User: What surface does this minibinder cover on its target, a PAS domain-containing protein from Streptomyces?

Target: MTADIDVTAFFDATPSPYLVLDADLVIRYVNAAYLTATGRTRKDLVGRHFFDALPQNPGALDDAQRSPKASLLRVLDTGEADTLVLQRYDISAPDQPGAFEERWWSNIHTPLPGPDGAVQWIVQRAEDVTAFVQARRARELASELTEREEGMASELYVRAREVYRLNEELRQAHARERRSPSPCRQPCSPRLTWTGTATPSPCATCRRPHH

Starting binder: MTNLEKLKAIAREIVNGFSEEQAIKFYVLVESMYHGAGDKEQAVEDIRNILNLMNGLSEEDIEEIMELVESLSLEEIMELFEAAIEQAKEKTAQ

Reply: It covers a largely hydrophobic patch formed by the target's N-terminal segment, including Ile5, Val7, Phe10 and Phe11, and strands bearing Tyr18, Val20, Tyr29, Leu112 and Trp121. The binder's second helix supplies most of the contact. All structures and binding effects discussed here are computed, not measured.

User: What happens on changing the binder's isoleucine 24 to methionine?

Reply: The mutant is predicted to bind far worse than the start. Methionine meets the same target residues, Val20, Tyr29, Leu112 and Trp121, but the binder shifts and its Lys25 loses the target's Thr8 and Phe11. The shorter, branched isoleucine probably seats the helix better.

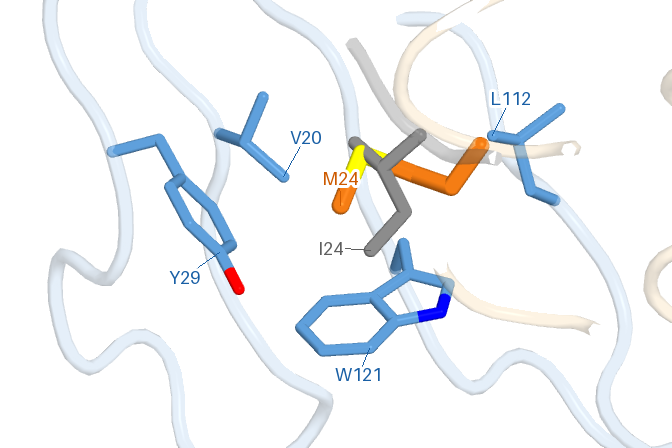
Isoleucine 24 to methionine, with the old side chain gray, the new one orange, and target Val20, Tyr29, Leu112 and Trp121 blue. These views use one predicted model apiece and draw its polar contacts as dashes; the text counts only contacts that most of the models share.

User: And glutamate 21 to histidine?

Reply: Much weaker binding is predicted. Glutamate rests against the target's Tyr29, whereas the histidine mutant cannot be placed reliably, so its contacts are unknown.

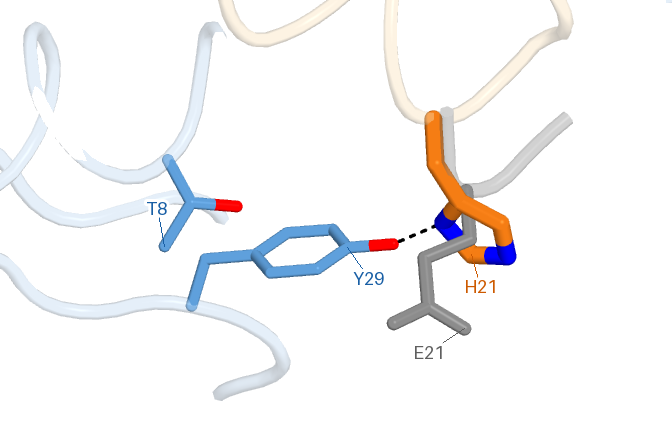
Glutamate 21 to histidine, beside target Thr8 and Tyr29.

User: What about glutamate 21 to phenylalanine, valine 28 to methionine and alanine 93 to tyrosine together?

Reply: This combination is predicted to bind far worse. The original residues touch the target at Tyr29, at Phe11 and Tyr18, and at Pro113, respectively. Larger side chains may crowd these sites, but no dependable complex emerges, and no single substitution can be blamed.

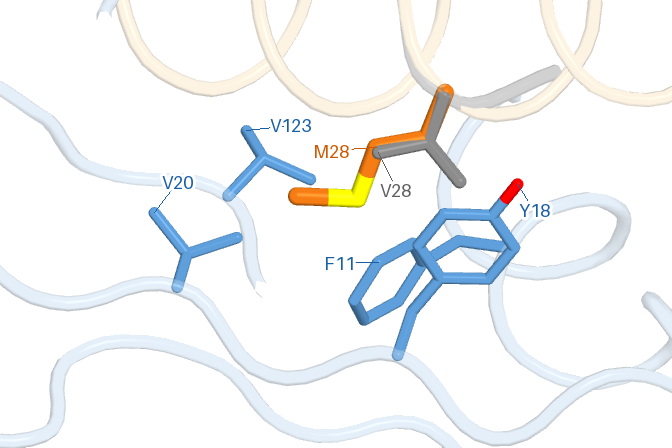
Valine 28 to methionine, overlaid on the earlier pose, with target Phe11, Tyr18, Val20 and Val123.

User: How does glutamate 21 to methionine fare?

Reply: It is predicted to bind much more weakly, so the start remains the current lead. Its placement is again uncertain. Every replacement here removes a carboxylate beside the target's Tyr29, which suggests that this group matters.

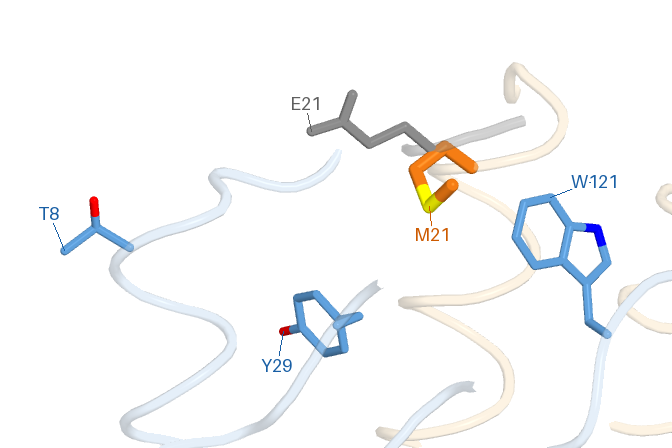
Glutamate 21 to methionine, near target Thr8, Tyr29 and Trp121.

User: And glutamate 31 to aspartate?

Reply: This mutant is predicted to bind far better and becomes the current lead. Glutamate only grazes the target's Tyr18, while aspartate, one carbon shorter, lies against it and forms a hydrogen bond. As the binder resettles, its Ser32 also engages Tyr18, and its Asn55 packs against the target's Asp4. The charge is unchanged, so the shorter reach probably explains the gain.

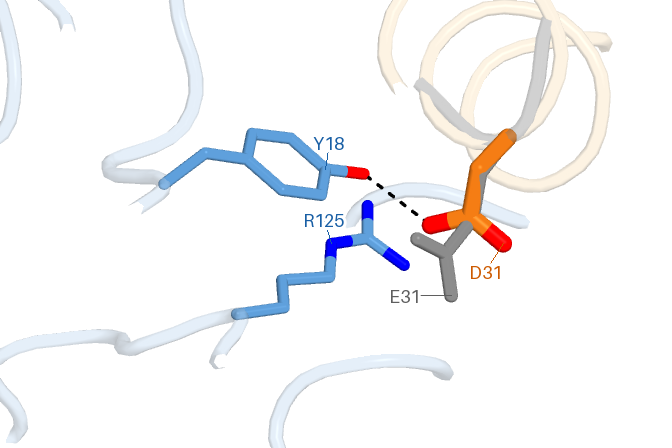
Glutamate 31 to aspartate, with the old binder overlaid on the new pose, near target Tyr18 and Arg125.

User: What about serine 32 to isoleucine?

Reply: Predicted binding is far worse. Serine touches the target's Tyr18 and hydrogen bonds to it through the backbone. Isoleucine contacts target Thr14 and Tyr18, but that bond disappears, as do the binder's contacts from Asp31 to Tyr18 and from His35 to target Arg125. Its bulk may pry this end of the helix away.

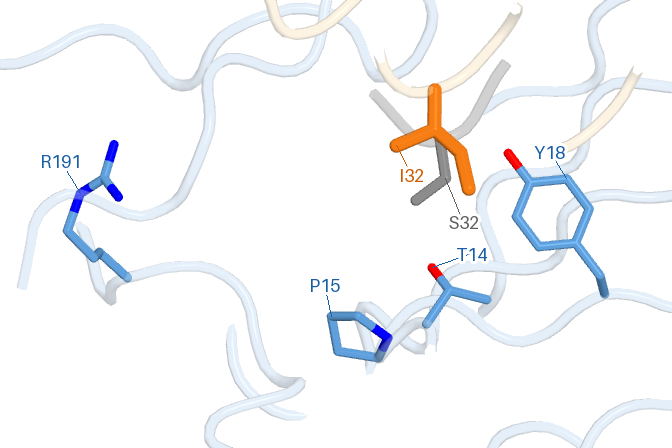
Serine 32 to isoleucine, with target Thr14, Pro15 and Tyr18.

User: And isoleucine 50 to methionine?

Reply: The mutant is predicted to bind about as well, and the current lead stands. Either side chain leans on the target's Phe10, which seems to accept both hydrophobic shapes.

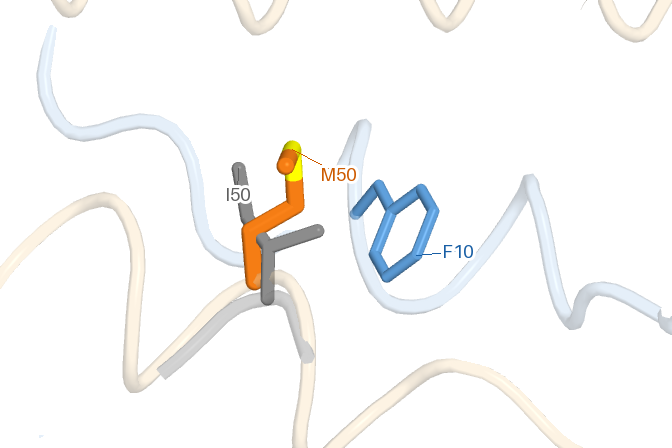
Isoleucine 50 to methionine beside target Phe10, with the old binder overlaid on the new pose.

User: What does glutamate 45 to lysine do?

Reply: It leaves predicted binding essentially unchanged and is not kept. Neither residue makes lasting contact with the target, which may be why the charge can be reversed.

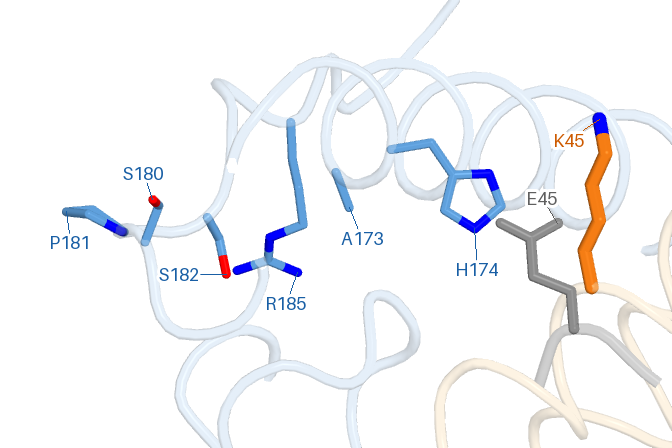
Glutamate 45 to lysine, with target His174, Ser180 and Arg185.

User: And glycine 38 to alanine?

Reply: This one is predicted to bind far more weakly. The position has no consistent target partner before or after, so contacts do not explain the loss. Glycine may permit a loop conformation that alanine strains.

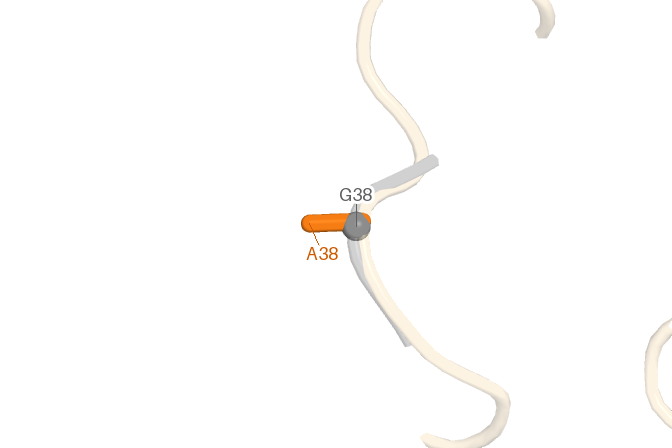
Glycine 38 to alanine, with the old binder overlaid on the new pose and no target residue close enough to draw.

User: How about glutamate 75 to arginine?

Reply: Binding is predicted to stay about the same, so glutamate remains. Neither side chain holds on to the target. The binder's Asn55 stops packing against target Asp4, apparently at little cost.

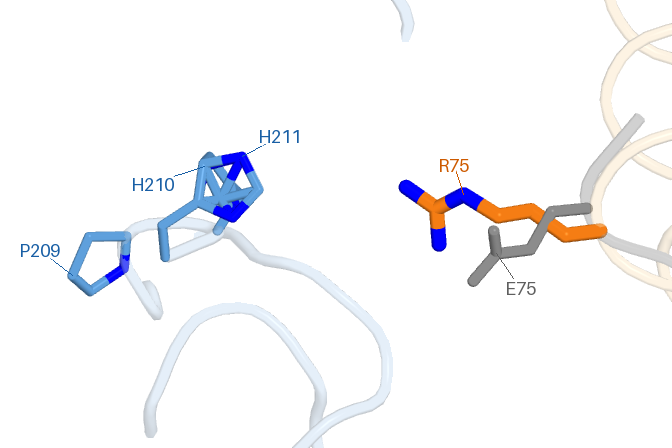
Glutamate 75 to arginine, with target Pro209, His210 and His211.

User: And arginine 48 to tryptophan?

Reply: The mutant is predicted to bind much worse. Arginine has no persistent target contact, and the mutant has no trustworthy bound arrangement, leaving the cause unclear. A large aromatic ring might disturb the binder's own packing.

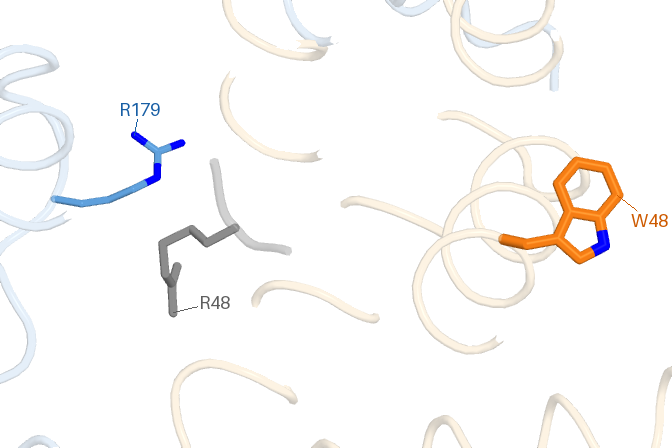
Arginine 48 to tryptophan, overlaid on the earlier pose, near target Arg179.

User: What about alanine 37 to serine?

Reply: No real change in binding is predicted, and alanine stays. Neither small residue engages the target steadily from this loop.

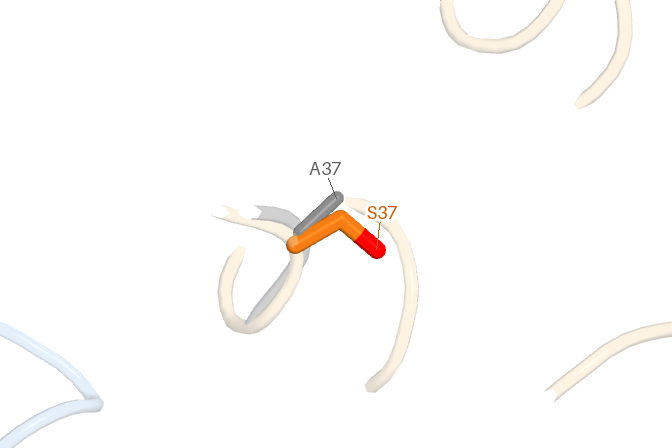
Alanine 37 to serine, with the old binder overlaid on the new pose and no target residue within drawing range.

User: And lysine 25 to alanine?

Reply: It is predicted to bind more tightly and joins Asp31 in the current lead. In the starting complex, lysine touches target Val7, Thr8, Phe11 and Tyr29, hydrogen bonding to Thr8. Alanine keeps only Val7 and Phe11, but the binder's Gln22 now hydrogen bonds to the backbone of target Ile5, and its Ile24 reaches Phe11. A small nonpolar residue probably lets the helix settle closer, outweighing the lost bond.

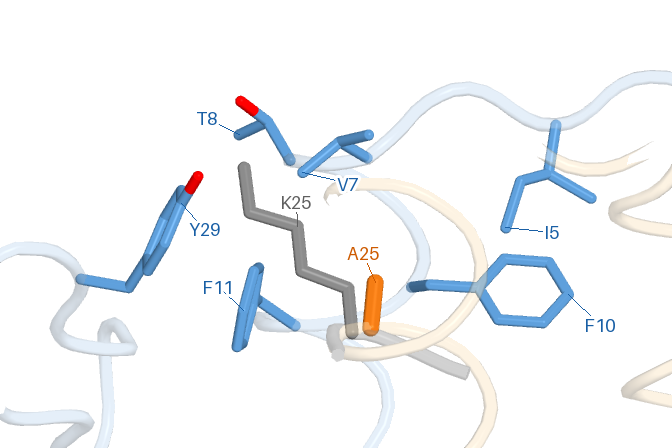
Lysine 25 to alanine, among target Val7, Thr8, Phe11 and Tyr29.

User: How does histidine 35 to phenylalanine fare?

Reply: Predicted binding is similar, so histidine is retained. Both rings lie against the target's Arg125. Phenylalanine also reaches target Ile108, but the added contact brings no clear benefit.

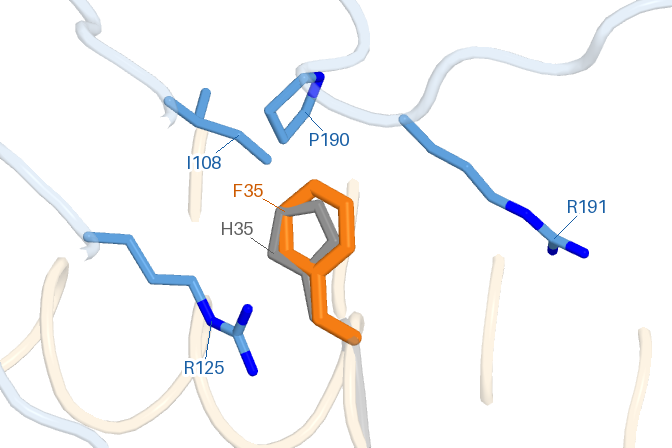
Histidine 35 to phenylalanine near target Ile108 and Arg125, with the old binder overlaid on the new pose.

User: What about isoleucine 24 to phenylalanine, valine 28 to isoleucine and alanine 93 to glutamate?

Reply: This mutant is predicted to bind far worse. In the current lead, Ile24 sits among target Phe11, Val20, Leu112 and Trp121, Val28 meets target Phe11 and Tyr18, and Ala93 shares a backbone hydrogen bond with target Pro113. The mutant finds no convincing placement. Overfilling the hydrophobic patch is plausible, though the three effects cannot be separated.

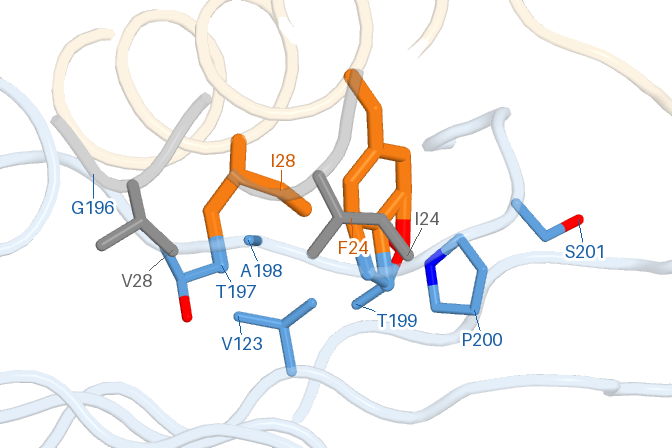
Isoleucine 24 to phenylalanine and valine 28 to isoleucine, with target Val123 and Gly196 through Ser201.

User: And phenylalanine 18 to isoleucine, methionine 33 to phenylalanine and isoleucine 50 to methionine?

Reply: The combination is predicted to bind better, and all three enter the current lead. Binder position 18 still touches target Ile5, position 50 still touches target Phe10, and position 33 still lacks a regular partner. The binder shifts so that its Phe26 gains Ile5, while its Glu13, Ile24 and Met54 lose target Met1, Phe11 and Ala3, respectively. These exchanges do not clearly explain the gain. Met50 alone is neutral in an earlier background, which hints at the other two without isolating either.

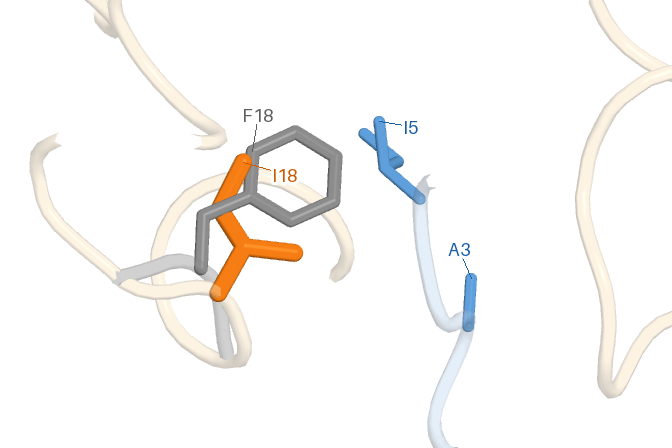
Phenylalanine 18 to isoleucine near target Ala3 and Ile5, with the old binder overlaid on the new pose.

User: What does isoleucine 24 to tyrosine do?

Reply: Far weaker binding is predicted. Isoleucine nestles among target Val20, Leu112 and Trp121, while the tyrosine mutant cannot be positioned with confidence. Along with the other replacements here, this suggests a site with little room for longer or bulkier side chains.

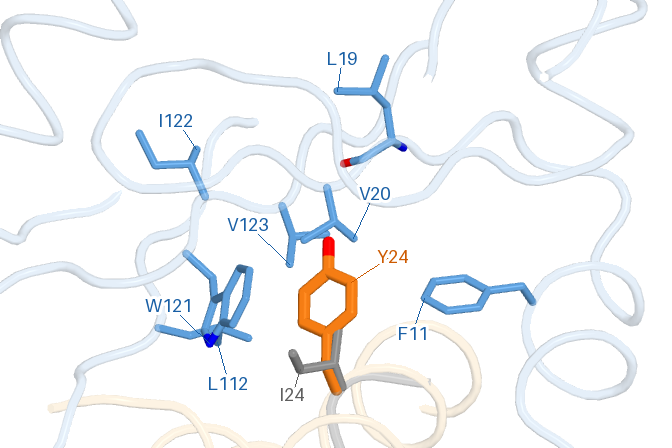
Isoleucine 24 to tyrosine, overlaid on the earlier pose, with target Val20, Leu112 and Trp121.

User: And valine 28 to aspartate, glutamate 75 to isoleucine and glutamate 82 to arginine?

Reply: The mutant is predicted to bind much worse, and its bound structure is uncertain. The two glutamates merely brush target Cys203 and Ala198, whereas valine lies against target Phe11 and Tyr18. Burying a charge by those rings is a likely cause, although that substitution is not tested alone.

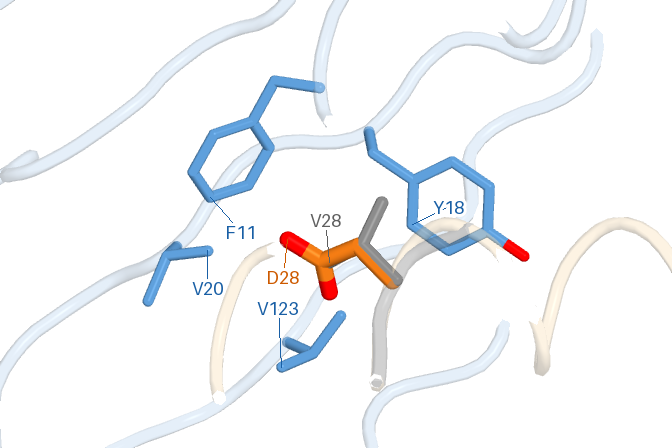
Valine 28 to aspartate, overlaid on the earlier pose, with target Phe11, Tyr18, Val20 and Val123.

User: Which design is best overall?

Reply: The one carrying Ile18, Ala25, Asp31, Phe33 and Met50. It is predicted to bind far better than the start, with a confidently modelled interface.

Its sequence: MTNLEKLKAIAREIVNGISEEQAIAFYVLVDSFYHGAGDKEQAVEDIRNMLNLMNGLSEEDIEEIMELVESLSLEEIMELFEAAIEQAKEKTAQ

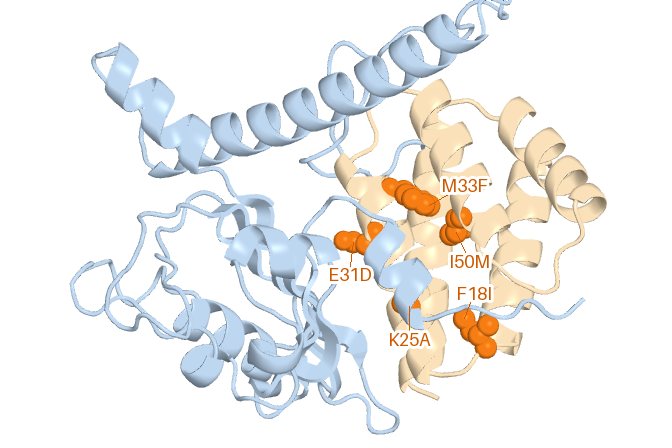
The whole final complex, with the target pale blue, the binder pale orange and side chains that differ from the start as orange spheres.

User: So what does this target want from a binder?

Reply: The predictions favor a helix with compact hydrophobic residues at its center: Ile24 against target Val20, Leu112 and Trp121, Ala25 against target Val7 and Phe11, and Val28 against target Phe11 and Tyr18. Nonpolar binder residues at 18, 26, 29, 50, 53 and 54 cover the target's Ile5 and Phe10.

Polar residues anchor both ends. At one, the binder's Glu20 hydrogen bonds to target Gln120 and Trp121, its Glu21 to target Tyr29, and its Gln22 to target Asp4 and Ile5. At the other, its short Asp31 and Ser32 engage target Tyr18.

The predictions argue against enlarging binder positions 24 or 32 and against replacing Glu21. Bulk or charge at 28 also looks unfavorable, though only combined substitutions support that. They favor keeping the binder's Gly38 and Arg48 too, even though neither steadily touches the target.